# Reading an antibody interface with a Crinkler effector domain

The target is a Crinkler effector protein N-terminal domain-containing protein from Rhizophagus irregularis, and the binder is an antibody Fv.

Target sequence: MLGCFVVGKDKVFIIETDRIKTISQLRNSIKVYKKNVFKTFDANQITLWKVDIPVMKKLKINTDTNIAQNFGAVKLKEDFDTIEEYFGTNPTAKHIHVIVYLLLPDTTVSKSK

Starting Fv: VH: EVQLVESGGGLIQPGGSLRLSCVVSGFSNFLSAFSWIRQAPGKGLEWVSVIKGSDYTKYADSVKGRFTISRDSSQNTLYLQMNSLRAEDTAVYYCARLSKIRPAWGQGTLVTVSS VL: DIQMTQSPSPLSASVGDRVTITCQASQDIEYEFNWYQQKPGKAPKLLIHDAFHLQAGVPSRFSGSGSGTDFTFTISSLQPEDIATYYCQQSYSSSSTFGGGTKVEIK

This is the structural model for those sequences.
Amino acid sequence: MLGCFVVGKDKVFIIETDRIKTISQLRNSIKVYKKNVFKTFDANQITLWKVDIPVMKKLKINTDTNIAQNFGAVKLKEDFDTIEEYFGTNPTAKHIHVIVYLLLPDTTVSKSK
Amino acid sequence: EVQLVESGGGLIQPGGSLRLSCVVSGFSNFLSAFSWIRQAPGKGLEWVSVIKGSDYTKYADSVKGRFTISRDSSQNTLYLQMNSLRAEDTAVYYCARLSKIRPAWGQGTLVTVSS
Amino acid sequence: DIQMTQSPSPLSASVGDRVTITCQASQDIEYEFNWYQQKPGKAPKLLIHDAFHLQAGVPSRFSGSGSGTDFTFTISSLQPEDIATYYCQQSYSSSSTFGGGTKVEIK
């Protein structure tokens, strides 16, 4: 089981991993689980980051948070890598394991100027 | 532990063809990304090609149109077909898994392109 | 392709010295940047992934920093076994390009 947190939302949710294997399948499961949030987005507009932090730390995560520096987050880029390779078979209970970002449909203006 | 073993290197004349093989063991996810990296004698590392998924491939500009990466999951083997070989293709060729979690490199196979 | 410009090359230092190698990417690659060590006659070995994460078993004298376009690799106290060539590598794109390498020698 993996604890997941969408940046800009307030609740951690759980994705059961017993029937999925790859990062691509994880991304799709998150999209299905949060279908009302993601219904206008393709799966490739959803960016996943590996972390291992207590659920309480969600209060320190917003769109401006540098999760790579602050929490050692690592982007899950390789769609065909396995969940087990990144998280093992027994991820820590009551932790956030995956931070989820949405890429907006038009990001050319948002190069952060 | 992921192990990669290259073979098929040798001496070939310019314009010739050669196929390199890379046998993968200790790893069952053959849709994962695998790459060919080469190193000319006394020179640095040069990325050559990557394969991932069912049909995604990409090539360095220096080999595009001449080299083809492929895999055979039934044989646990990656291939690099090298055509129209040139002297500048002379290098040790490594197959590699560039993953951060379980990175792996073969020990390389030497390709020498010389008249 | 993303170009990686690495310096210095080569580098001579004494045992116990602090060694610094820099690498510059031709575009913003966030933290998707890695450091490799290659000893003569051996395949390269991943030391640091995603700019500052040490691989398991890598000594703590090795470190990395940076993001975006400018990255730094440091050996805090050079040891004789650290004689090798060091390569930076971007993993931002599928074309995984490497820097030109820095050969580290003991003087």

## The site

The Fv faces a largely loop-built surface running from N66 to T82, with helical residues A68, Q69, E85 and Y86 alongside. Target residues carry no prefix, while H: and L: mark the binder's heavy and light chains, each numbered sequentially. Every structure and outcome here is computed, and none comes from an assay.

At the start, the heavy chain packs against F80, T82 and Y86 and offers positive charges to E78, D81 and E85. The light chain covers A68, Q69, G72 and V74 and offers glutamates to K75 and K77. Each variant is built on and compared with the reference, meaning the best design so far.

## CDR-H3 and the light chain around Y86 and V74

Variant 1, H:I101F, improves predicted binding. The isoleucine in CDR-H3 packs against both E85 and Y86, whereas the phenylalanine concentrates on Y86. Elsewhere, L:D50 comes into contact with V74. An aromatic ring plausibly makes a better partner for the tyrosine than a branched aliphatic chain does. This variant becomes the reference.

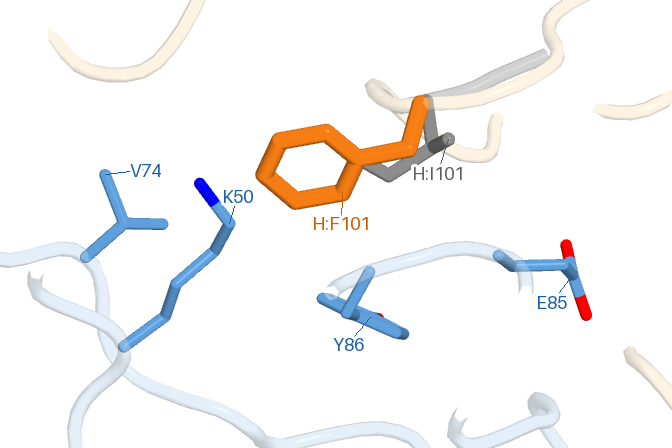
H:I101F beside K50, V74, E85 and Y86, with the old side chain in gray, the new one in orange and target residues in blue. In every panel, a dashed line is a polar contact in that particular model; only those that persist from model to model count as bonds in the text.

Variant 2, H:F101K + L:H49M, scores far below the reference. The model can no longer place the Fv with confidence, so there are no new contacts to read. The lysine removes the ring that lies against Y86 and may put a positive charge near K50, while the framework histidine only grazes V74. That makes H:F101K the likelier cause, although the pair is not separated. Neither is kept.

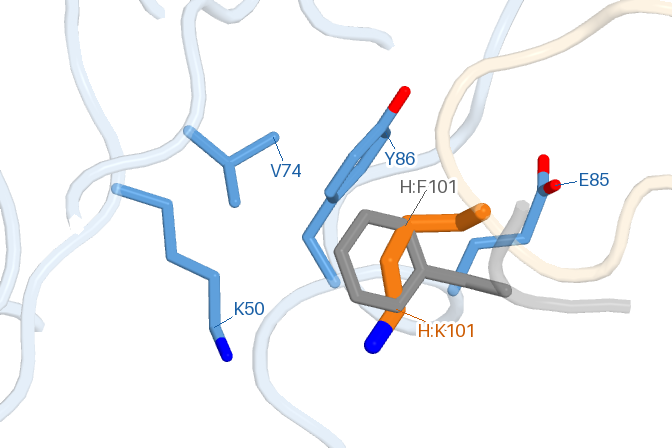
H:F101K with target residues K50, V74, E85 and Y86.

With variant 3, H:S99Y + L:H53W, the modelled interaction gets much weaker. No reliable binding mode emerges. In the reference, H:S99 sits just within reach of D81 and E85, and L:H53 in CDR-L2 rests on G72 and V74 while hydrogen bonding to the G72 backbone. Both replacements are much larger, so crowding at either spot is a reasonable guess. The reference stays.

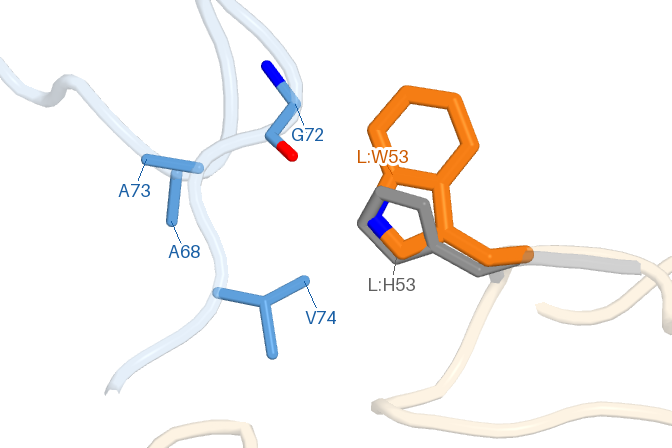
L:H53W, laid onto the earlier design's pose, near A68, G72, A73 and V74.

Variant 4, L:D50Q + L:Y92F, is computed to be strongly unfavorable. The glutamine keeps the V74 contact and adds a hydrogen bond to the K75 backbone. In CDR-L3, the phenylalanine preserves the bond to K77, which uses the binder's backbone and needs no hydroxyl. The losses appear in CDR-L1: L:Y31 gives up a hydrogen bond to Q69, and L:E32 loses its K75 salt bridge and its packing against K77. A local gain can come at the neighbors' expense, and the pair is dropped.

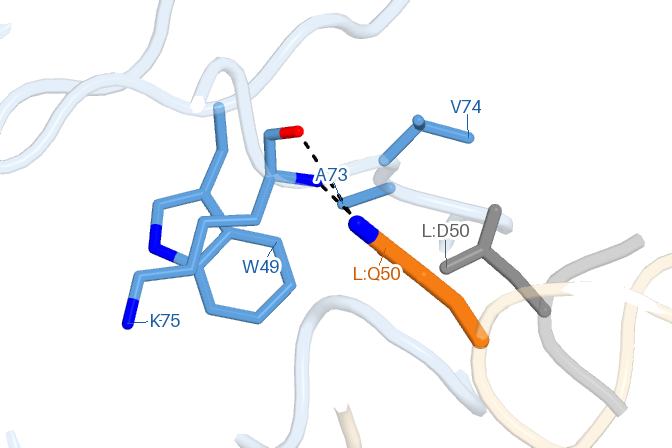
L:D50Q among W49, A73, V74 and K75.

## The heavy-chain loops around F80 and E85

Variant 5, H:F30M + H:S54Y + H:R102K, scores above the reference. The new tyrosine in CDR-H2 packs against F80, where the serine has no lasting contact. H:R102 has by now drifted from its starting salt bridge to the fringe of E85, and the lysine settles against that residue. H:S99 gains a hydrogen bond to E85, H:F27 loses its contact there, and H:30 stays off the target in either form.

Covering F80 with another ring is an attractive explanation, but the credit belongs to the set. All three substitutions enter the reference.

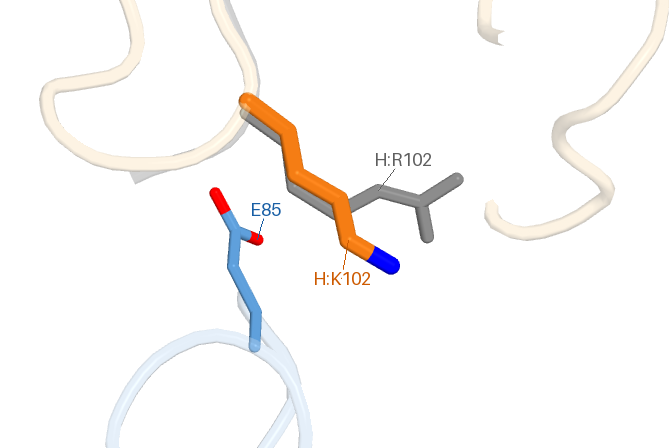
H:R102K next to E85.

Variant 6, H:G53I, sharply reduces predicted binding. The glycine only brushes F80, and with isoleucine the model finds no dependable placement. This position lies between H:K52, which pairs with E78, and H:Y54, which lies against F80. A branched side chain may not fit there, or the loop may need a backbone shape that glycine adopts easily. The glycine is retained.

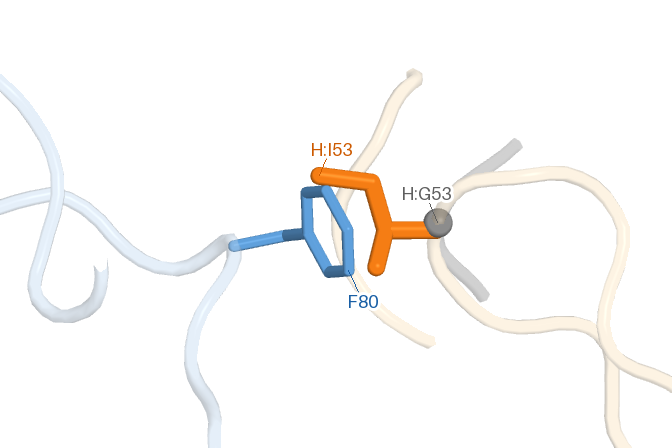
H:G53I, laid onto the earlier design's pose, beside F80.

## CDR-L1, CDR-L2 and their heavy-chain counterparts

In variant 7, L:F33L + L:Q55K, the modelled interaction gets stronger. Neither position makes steady contact with the target before or after, so the contacts do not explain the gain. An indirect effect on how CDR-L1 and CDR-L2 are held is possible. Both substitutions are carried forward.

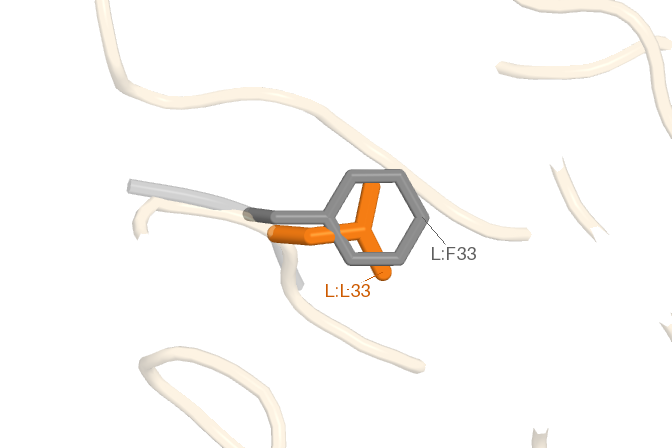
L:F33L, with no target residue close enough to be drawn.

Variant 8, H:Y54S + H:R97K + H:S99E, falls far below the reference. The complex no longer has a well-defined predicted arrangement. The substitutions remove the ring on F80, replace the arginine that bridges D81 and E85, and swap a serine bonded to E85 for an acid.

Earlier references dock with serine at H:54, which directs suspicion toward CDR-H3. Lysine may not span both carboxylates as arginine does, and glutamate would be expected to repel them. The individual effects remain unknown, and the set is discarded.

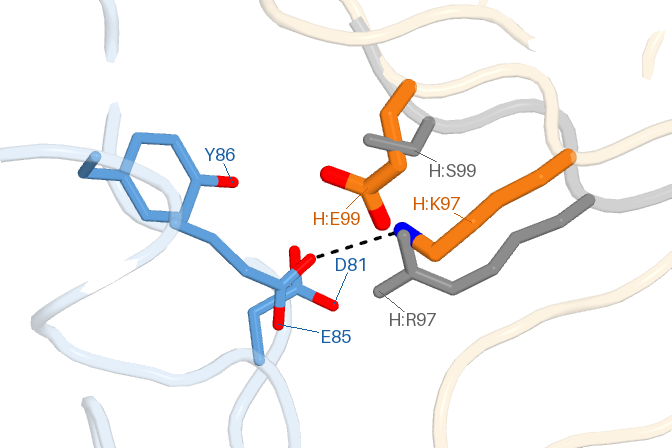
H:R97K + H:S99E facing D81, E85 and Y86.

Predicted binding is also greatly reduced in variant 9, H:Y54N + L:H53F. Again the docking is too uncertain to interpret. Asparagine lacks the tyrosine's broad face for F80, and phenylalanine cannot reproduce the histidine's hydrogen bond to G72. Together with variant 3, this suggests that L:53 needs a compact, polar ring, although both tests include a second substitution. The reference is unchanged.

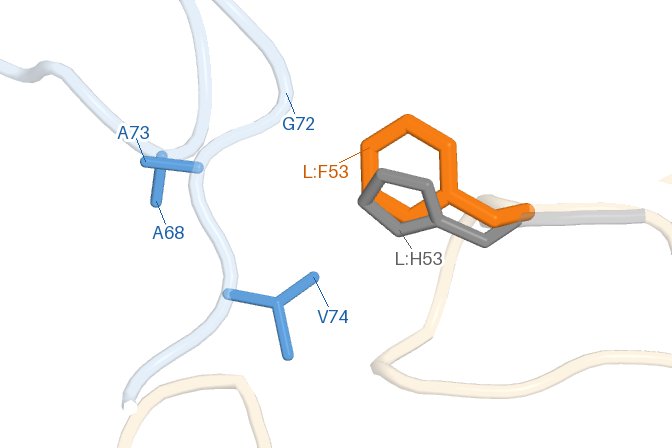
L:H53F, laid onto the earlier design's pose, near A68, G72, A73 and V74.

## CDR-H2 and other loop positions

Variant 10, H:Y56F, leaves predicted binding essentially unchanged. Neither ring engages the target steadily, so the missing hydroxyl apparently has no interface role. The reference keeps its tyrosine.

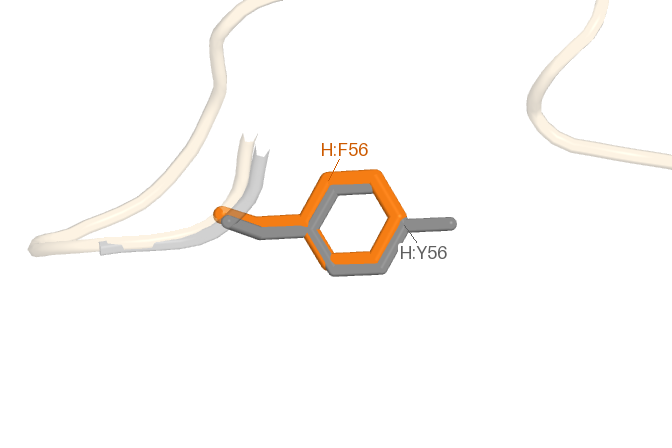
H:Y56F, with no target residue within drawing range.

Variant 11, H:S28D + H:K58N + L:A51T, scores about level with the reference. These positions in CDR-H1, CDR-H2 and CDR-L2 have no sustained target contact in either design. Adding an acid and removing a base seems to matter little when neither has a partner across the interface. None is adopted.

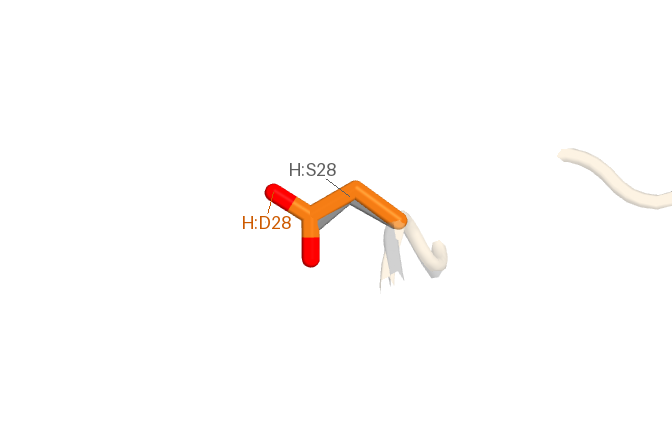
H:S28D, with no target residue near enough to show.

## The light chain along V74 to K77

Variant 12, L:E32D + L:D50G, makes the modelled interaction much weaker. The shorter aspartate still forms a salt bridge with K77 but no longer packs against it, and glycine leaves L:50 without its V74 contact. L:S91 gains a backbone hydrogen bond to K77, which does not make up the difference. The result suggests that these acidic side chains supply shape as well as charge, though their shares cannot be separated. Both original residues stay.

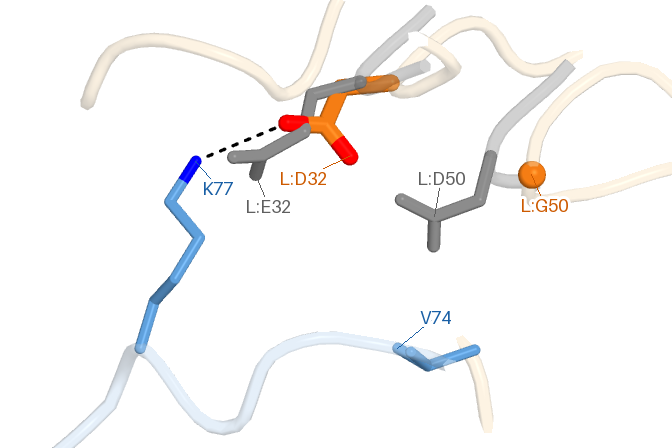
L:E32D + L:D50G opposite V74 and K77.

Variant 13, L:D50Y, is computed to be highly unfavorable. The tyrosine keeps V74 and reaches W49, while H:N29 picks up packing with T82 and L:Y31 with Q69. Against these gains, L:E32 loses its packing on K77.

This isolates L:50 as a sensitive position. Glutamine, glycine and tyrosine differ widely in size, but all remove a negative charge near K75 and K77. Each also appears in a variant that loses the packing between L:32 and K77. The aspartate may therefore help both to attract and to align this lysine-bearing loop, and it is retained.

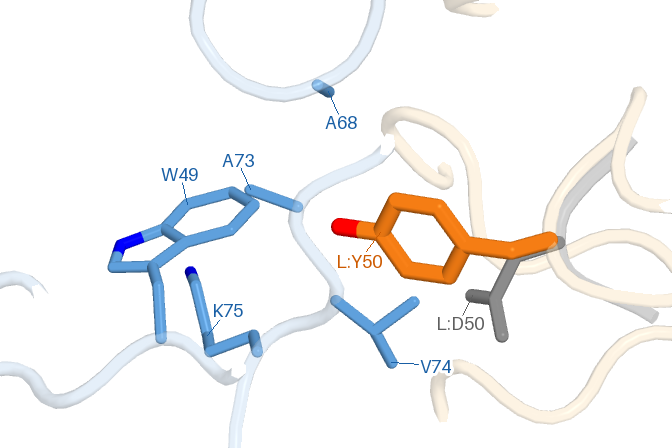
L:D50Y among W49, A68, A73, V74 and K75.

## CDR-H2 and CDR-L3

Variant 14, H:K58N, is computed to be neutral. Neither lysine nor asparagine holds a contact with the target, in agreement with variant 11. The reference stands.

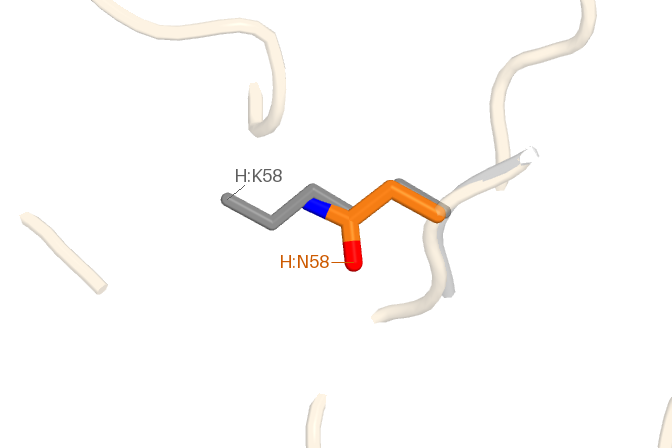
H:K58N, with no target residue close enough to appear.

For variant 15, H:Y56F + H:K58N + L:S94D, predicted binding barely moves. The heavy-chain positions stay clear of the target, as they do when changed singly. The CDR-L3 aspartate lands near the like-charged E78, where the serine has no steady contact. Any repulsion seems too small to register, perhaps because water screens it. The variant is not adopted.

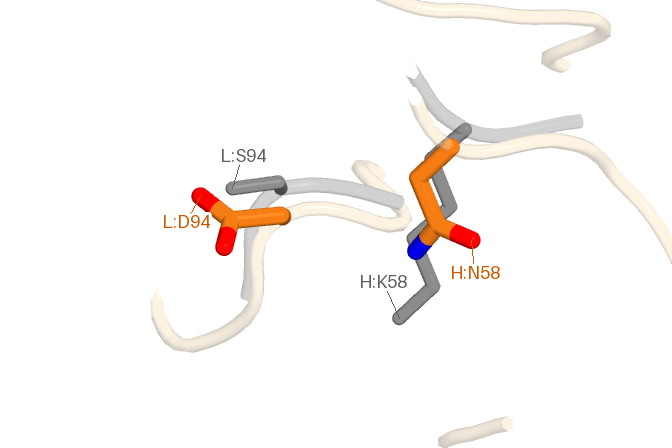
L:S94D + H:K58N, with no target residue close enough to be drawn.

## What the target asks of a binder

The best design is variant 7, which carries H:F30M + H:S54Y + H:I101F + H:R102K + L:F33L + L:Q55K. It scores far above the starting Fv, and its interface is predicted with confidence.

Final Fv: VH: EVQLVESGGGLIQPGGSLRLSCVVSGFSNMLSAFSWIRQAPGKGLEWVSVIKGYDYTKYADSVKGRFTISRDSSQNTLYLQMNSLRAEDTAVYYCARLSKFKPAWGQGTLVTVSS VL: DIQMTQSPSPLSASVGDRVTITCQASQDIEYELNWYQQKPGKAPKLLIHDAFHLKAGVPSRFSGSGSGTDFTFTISSLQPEDIATYYCQQSYSSSSTFGGGTKVEIK

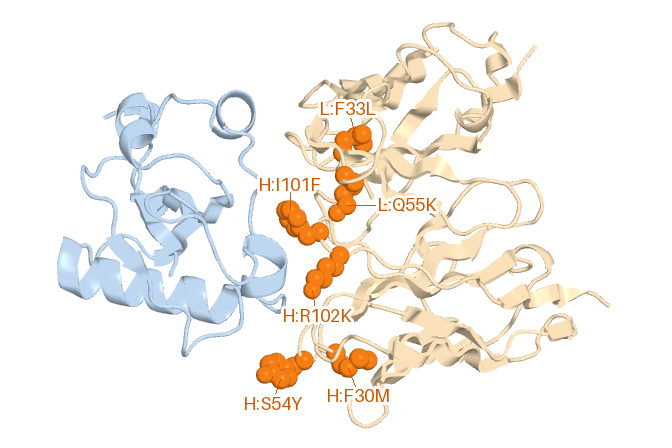
The whole final complex, with the target in pale blue, the binder in pale orange and side chains that differ from the start as orange spheres.

On the heavy chain, the predictions favor aromatic packing beside basic and small polar residues. Phenylalanine at H:101, the one improvement isolated on its own, lies against Y86 and K50. H:Y54 and H:L31 cover F80, and H:N29 bonds to its backbone. H:R97 bridges D81 and E85, supported by hydrogen bonds from H:S32 and H:S99 and by packing from H:K102, while H:K52 pairs with E78.

On the light chain, they favor acids along the lysine-bearing loop: L:E30 at K75, the full-length glutamate L:E32 at K77, and L:D50 against V74. L:H53 provides a polar ring for G72 and V74, L:Y31 engages N66, A68 and Q69, and the L:Y92 backbone bonds to K77. L:L33 and L:K55 help as a pair without a visible contact.

The clearest things to avoid are isoleucine in place of H:G53 and tyrosine in place of L:D50. Combined substitutions also caution, less directly, against other replacements of L:D50, bulk or negative charge at H:99, lysine at H:97 or H:101, larger rings at L:53 and a shorter acid at L:32. The substitutions tried at H:28, H:56, H:58, L:51 and L:94 are tolerated but bring no predicted gain.